The target is an Activator of Hsp90 ATPase 1 family protein from Cellulomonas.

Target sequence: MMSEVLYTTRWNDLTRRPLAGHSWITPDEARRRYDEAQGLEIVDASTRDEDGTQRPLWVVGAHGRFRVELLTPGGAVARSVDWDLVDGRLWRWVTVEYVYLDDDTAHVDSDATLELTTTARPDGTASFSMRDESGESHVTQFDDVATDGYWLDVPAFGEWGPLVNATLGAATGPPAD

Starting minibinder sequence: MDRNEAAEALLEVIKRAVKFRNSPGGEELLKEVAQAYFALLAYDDDSEKSRENFEEQFRKLLARVERFERRR

In silico complex, binder last:
Amino acid sequence: MMSEVLYTTRWNDLTRRPLAGHSWITPDEARRRYDEAQGLEIVDASTRDEDGTQRPLWVVGAHGRFRVELLTPGGAVARSVDWDLVDGRLWRWVTVEYVYLDDDTAHVDSDATLELTTTARPDGTASFSMRDESGESHVTQFDDVATDGYWLDVPAFGEWGPLVNATLGAATGPPAD
Amino acid sequence: MDRNEAAEALLEVIKRAVKFRNSPGGEELLKEVAQAYFALLAYDDDSEKSRENFEEQFRKLLARVERFERRR
């Protein structure tokens, strides 16, 4: 079964619908926008609540670069990954992990009790930051991080699986049972 | 374990570790959290080396957290 997706020009994380003044667009228009780097947001349409209400587990913003949001069952951002375009390939620039008191209810990012942020450069320099609910940040720098899993080919339109893979670094999905 | 299982396991241990962030030795604990998290970011299901590295870092972190938990 192919993953179902919907396309829009601007997604609203707070309301979990297209931003006011934006609408769903057709796959043909989405392809054109993707090919022309005109801004496109791709929304997981494969998961629904019992009442049929759509409940995305991920959203991708494709605006020349990629921001991937993996969502909790309650619709809060659990992980945000920024992929930068470097020499025609994607480089995993920033990863943010948000930890909430529960995963089943709605949260905004500032509700997180723990926020883990990494940045990395292709030369192997990187940082790790941890911020708790007090707002205090603890930062560690690294000089020689292994980077093999940080590269991804730019996906062809409609081939979103590698970007929305819940695993870090590799272009593979969870193992099938 | 696969990378998804590794990620879930590590995040659970990190949740336990954070309560000791201000304890004596907590700064070193947080550095070990960072090392394990970077090992997770480099984790590739097709690389035995990446799996072994993650497991080493994860085991070190877990042992440290358990030591903090026993000090009560």

All structures and binding outcomes here are computed predictions, and none was checked by experiment.

## Round 1: L30Q

The predicted verdict on L30Q was a greatly improved binder. In the binder's second helix, L30 had rested against target M130 and H138. Glutamine kept those contacts, reached target F128, and hydrogen-bonded to S137, T140 and the backbone of H138. Binder R21 also gained hydrogen bonds to target S134 and the G135 backbone.

This partly polar site seemed to suit a side chain that could pack along its length and bond at its tip. L30Q became the running best.

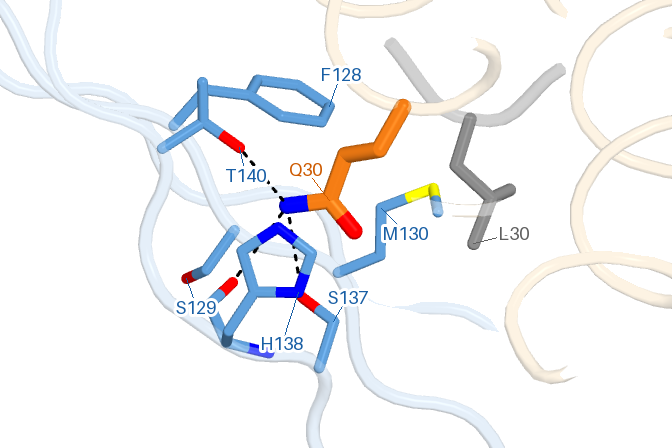
L30Q near target F128, M130, S137, H138 and T140, with the old side chain gray, the new one orange and target residues blue. Only one of the repeated predictions is pictured each time, with dashes for its possible hydrogen bonds; the discussion ignores those that don't recur across predictions.

## Round 2: N4D/L41A

The computed effect of N4D/L41A was favorable for binding. Position 4, in the binder's first helix, only grazed the target before and after. In the second helix, L41 had touched target T95 and made a backbone hydrogen bond to R92, whereas alanine merely brushed R92 and G169.

The gains lay elsewhere: binder R3 and Q30 bonded to the backbones of target L168 and F128, respectively. A smaller side chain may have let the helices settle, but neither substitution was tested alone. Both were carried forward.

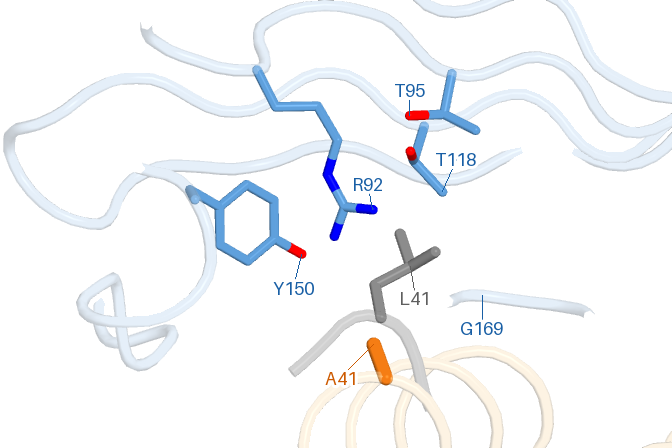
L41A beside target R92, T95, T118, Y150 and G169.

## Round 3: V18S

In the modelled complex, V18S was an affinity-reducing change. Valine in the binder's first helix had lain against target L114, M130 and D132, and serine kept only L114. The smaller, polar side chain probably covered this largely hydrophobic patch less well, and V18 stayed.

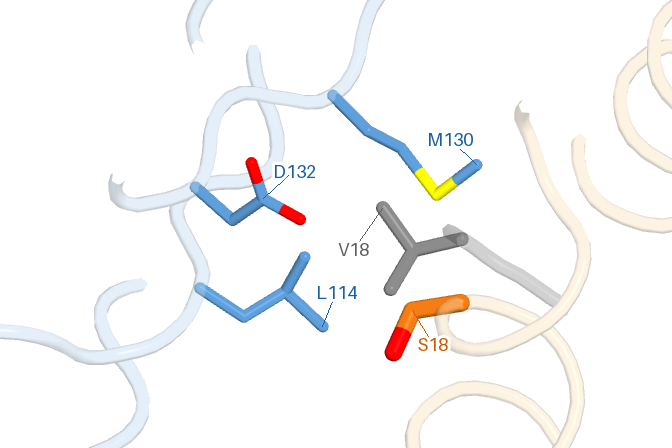
V18S beside target L114, M130 and D132.

## Round 4: K31E/A34G/N53G

K31E/A34G/N53G was expected to leave the binder holding the target more tightly. In the binder's second helix, position 31 moved from target F142 to T140, while G34 gave up most of alanine's contact with target F128 and F142. Position 53, in the third helix, had no lasting contact in either form.

Binder V18 and R21 now reached target R131, and R21 bonded to the target's M130 backbone. A subtle repositioning may explain the gain, though no single substitution can be credited. All three joined the running best.

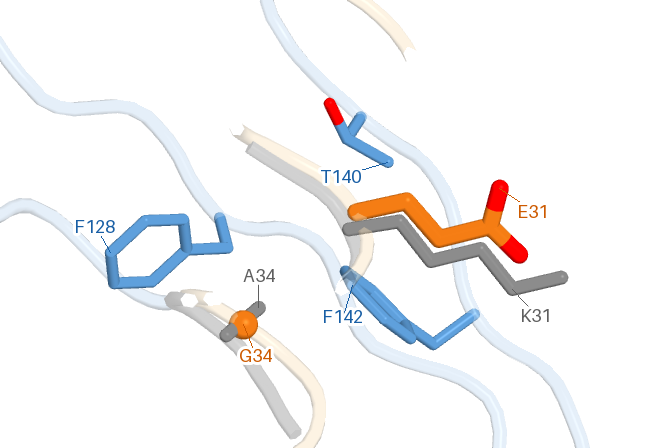
K31E and A34G near target F128, T140 and F142.

## Round 5: Q35K

For Q35K, the predicted verdict was an equivalent binder. Glutamine in the second helix had leaned on target F142, which lysine only skimmed. That contact apparently mattered little, and the substitution was not kept.

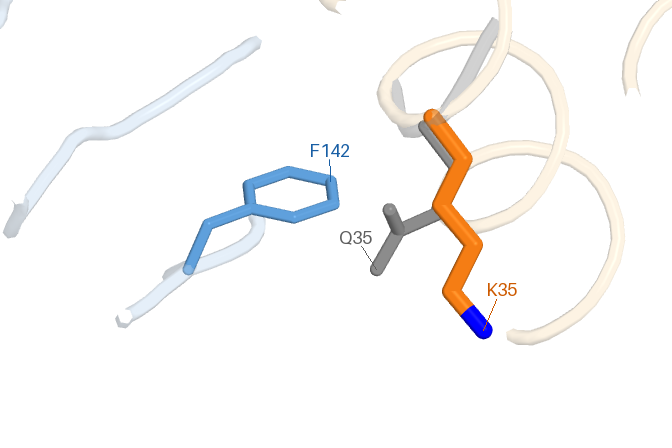
Q35K beside target F142.

## Round 6: Q30N

The modelled effect of Q30N was unfavorable for binding. Binder Q30 had packed against target F128, M130 and H138, bonding to T140 and the backbones of F128 and H138. Asparagine packed and bonded only with H138. It carries the same amide on a chain one carbon shorter, so reach was the likely problem. Q30 was retained.

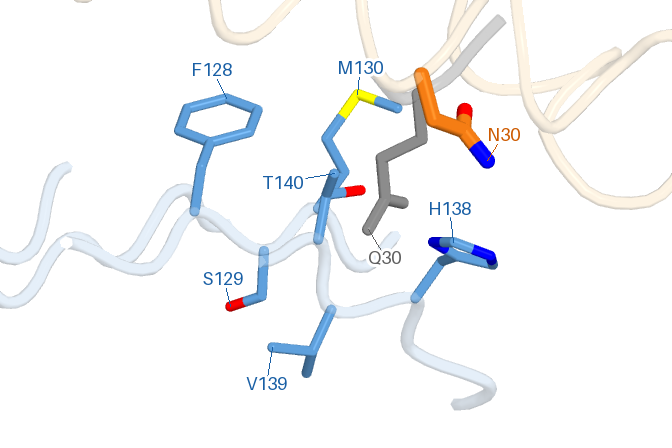
Q30N near target F128, M130, H138 and T140.

## Round 7: D44T

D44T was computed to be an affinity-neutral change. Neither side chain at this binder loop position made sustained contact with the target, which fit the outcome. The running best stood.

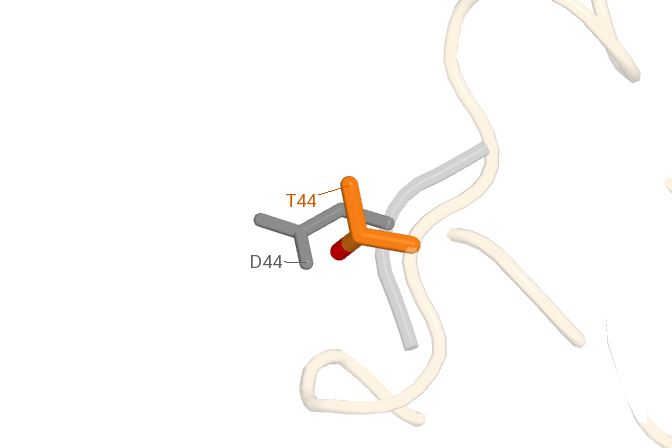
D44T, with no target residue near enough to be drawn.

## Round 8: Q30N/Q35K/D44T

By prediction, Q30N/Q35K/D44T left the binder attached less tightly. Binder N30 again engaged only target H138, K35 hardly met target F142, and T44 stayed off the interface. Since Q35K and D44T had each been neutral alone, Q30N was the likely cause. None was kept.

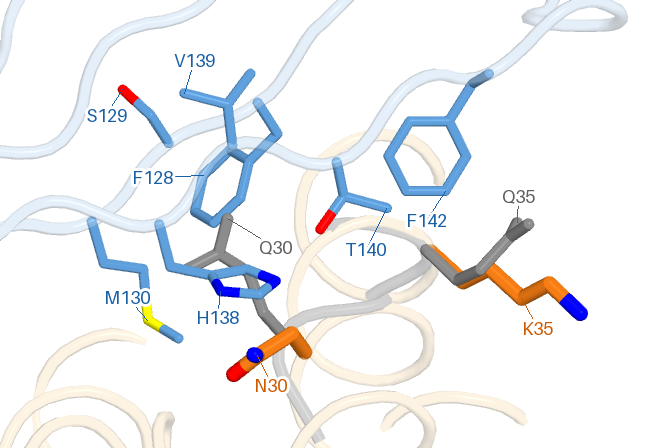
Q30N and Q35K near target F128, M130, H138, T140 and F142.

## Round 9: Q30N/Y43A

The computed verdict on Q30N/Y43A was a severely impaired binder. N30 lost glutamine's hydrogen bonds and only brushed target M130, S137 and T140, while binder Y37 came away from target L116.

Binder loop position 43 had no stable target contact with either side chain, so its contacts did not explain why the loss exceeded that of Q30N alone. The tyrosine may have supported the binder's own fold. The pair was dropped.

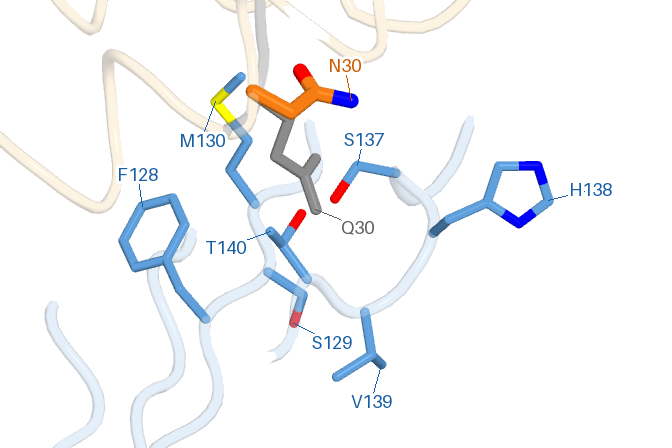
Q30N near target F128, M130, S137, H138 and T140.

## Round 10: Q30N/E52A

Q30N/E52A had an unfavorable predicted effect on binding. Glancing contacts from binder N30 replaced glutamine's hydrogen bonds to target F128, H138 and T140. Position 52, in the binder's third helix, stayed clear of the target. The shortened amide was probably enough to explain the result, and neither substitution advanced.

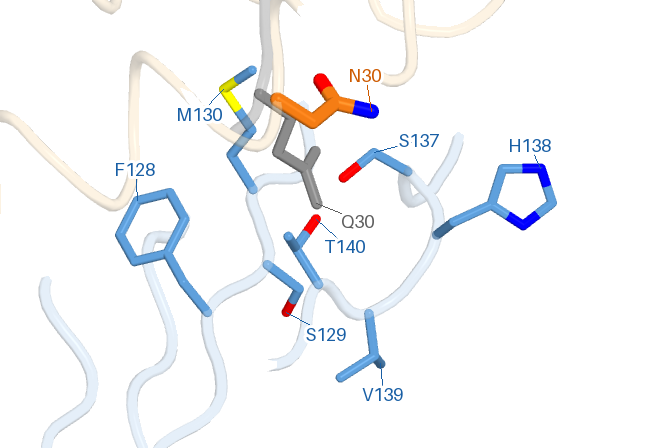
Q30N beside target F128, M130, S137, H138 and T140.

## Round 11: F38L

In the modelled complex, F38L was a strongly affinity-reducing change. From the binder's second helix, F38 had spanned target T118, A126, F128, F142 and V145. Leucine held only F142, and binder R3 lost its bonds to target T167 and L168, though it gained one to A170. A broad aromatic ring evidently covered this mostly nonpolar sheet surface better than a branched chain. F38 stayed.

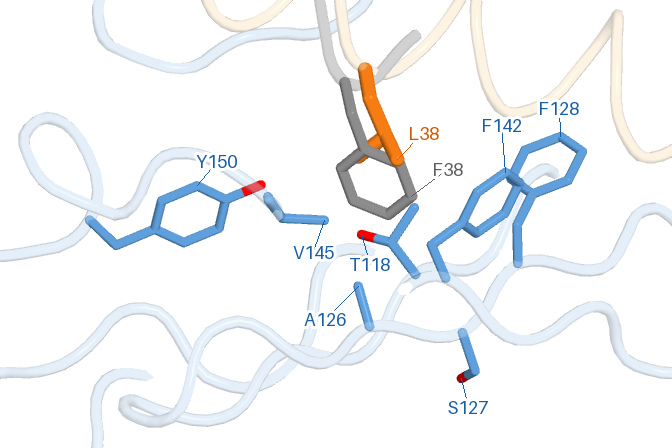
F38L among target T118, A126, F128, F142 and V145.

## Round 12: N22S/Q35K/F38L

N22S/Q35K/F38L was expected to leave the binder bound far less tightly. In a binder loop, N22 had hydrogen-bonded to target E136 and H138, but serine scarcely reached E136. Binder K35 maintained contact with target F142. Binder L38 touched target T118, A126 and F142, yet again missed F128 and V145. F38L alone had been very costly, so the share due to N22S was unclear. The set was discarded.

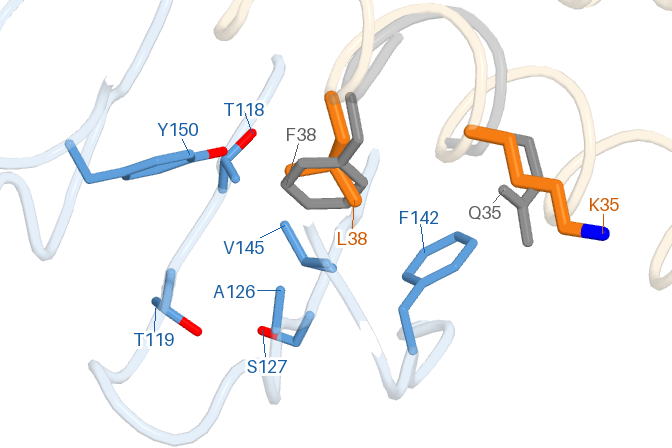
F38L and Q35K near target T118, A126, F142 and V145.

## Round 13: Q30N/D44T

For Q30N/D44T, the predicted verdict was an impaired binder. N30 held target H138 but lost F128, M130 and T140, and binder position 44 remained out of contact. This echoed Q30N alone, and the running best was unchanged.

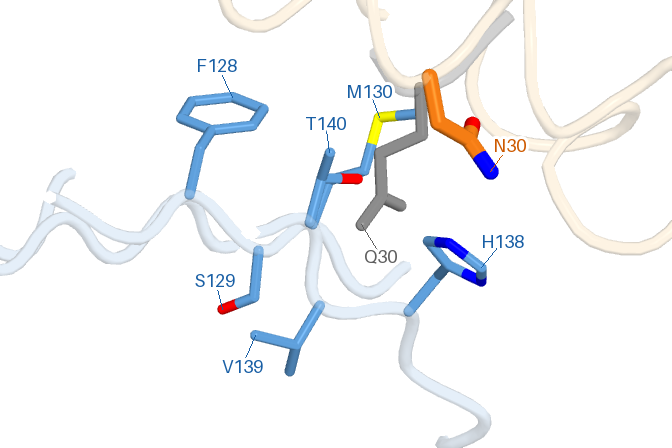
Q30N alongside target F128, M130, H138 and T140.

## Round 14: D4Q/N22L/L40I

The computed effect of D4Q/N22L/L40I was neutral for binding. Binder position 4 lost its faint touch on target T167. At position 22, leucine traded hydrogen bonds with target E136 and H138 for packing against E136. In the second helix, L40 had contacted target L168, whereas isoleucine only grazed A170. Either these contacts were dispensable or opposing effects cancelled. None of the substitutions was adopted.

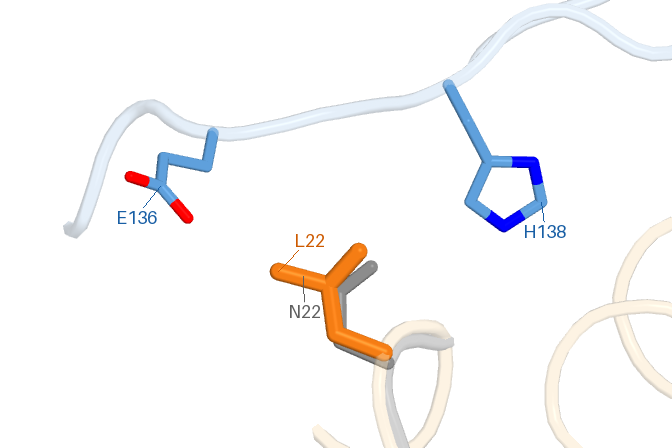
N22L beside target E136 and H138.

## Round 15: V18S/R21L/Y43A

V18S/R21L/Y43A was modelled as a sharply affinity-reducing change. In the binder's first helix, R21 had formed a salt bridge with target D132 and hydrogen bonds to S134 and the M130 and E136 backbones. Leucine, lacking charge and side-chain donors, merely rested on M130. Binder S18 lost valine's close packing, and position 43 still lay off the interface.

Losing the arginine's network plausibly added to the cost of V18S, but R21L and Y43A were never isolated. All three were rejected.

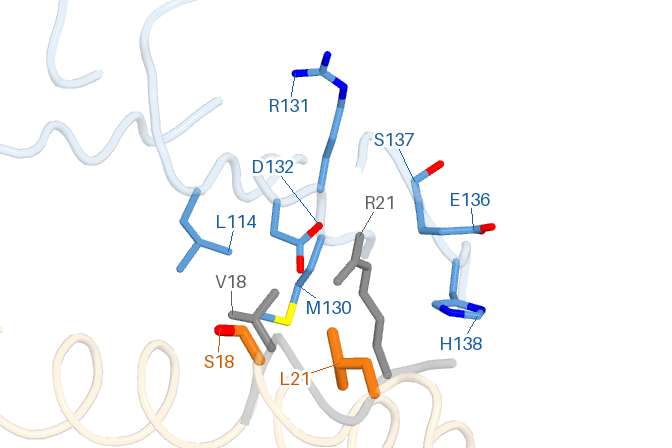
R21L and V18S near target L114, M130, R131, D132 and E136.

## Round 16: V18Y/E31Q/F38I

By prediction, V18Y/E31Q/F38I left the binder with a much weaker hold. Binder Y18 kept most of valine's partners and bonded to target D132, while Q31 stayed against target T140. Binder I38 gained a backbone hydrogen bond to target Y150 but lost A126 and F128, and the whole binder shifted on the target. The missing ring recalled F38L, although the bulky tyrosine could also have contributed. The running best stood.

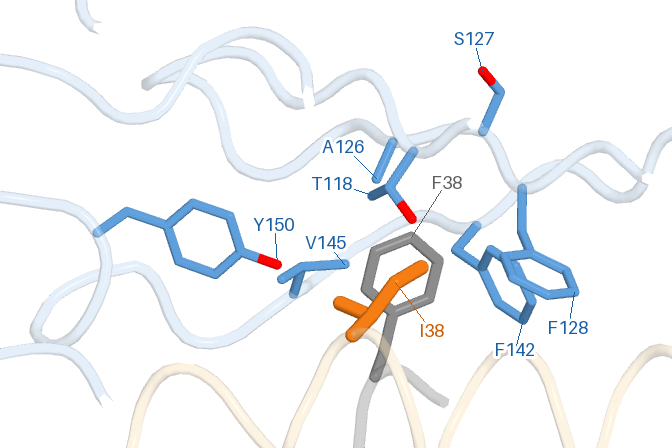
F38I among target T118, A126, F128, F142, V145 and Y150.

## The final design

The overall best came from round 4 and carried N4D/L30Q/K31E/A34G/L41A/N53G. It was predicted to bind far better than the start, with a confidently modelled interface.

Final sequence: MDRDEAAEALLEVIKRAVKFRNSPGGEELQEEVGQAYFALAAYDDDSEKSREGFEEQFRKLLARVERFERRR

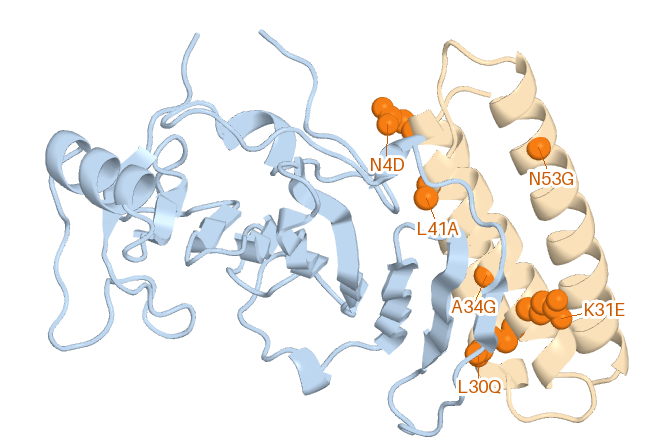
The final complex, with the target pale blue, the binder pale orange and side chains that differ from the start as orange spheres.

## What this target wants

The predictions favored a binder that covered the target's exposed sheet and hydrogen-bonded along its borders. The clearest preferences were glutamine at binder position 30, long enough to link target F128, H138 and T140, and phenylalanine at 38, lying across the patch around target F128 and F142. They also favored a compact hydrophobic residue at 18 and, less certainly, arginine at 21 facing target D132. Binder Y37 bonded to target E97, and binder R3 to the target's T167–G169 loop, but neither was varied.

Binder positions 35 and 44 tolerated the substitutions tried, as did 4, 22 and 40 together. The predictions disfavored a shorter or nonpolar residue at 30, a branched aliphatic one at 38 and serine at 18. On evidence from combinations alone, they also argued for keeping R21 and Y43.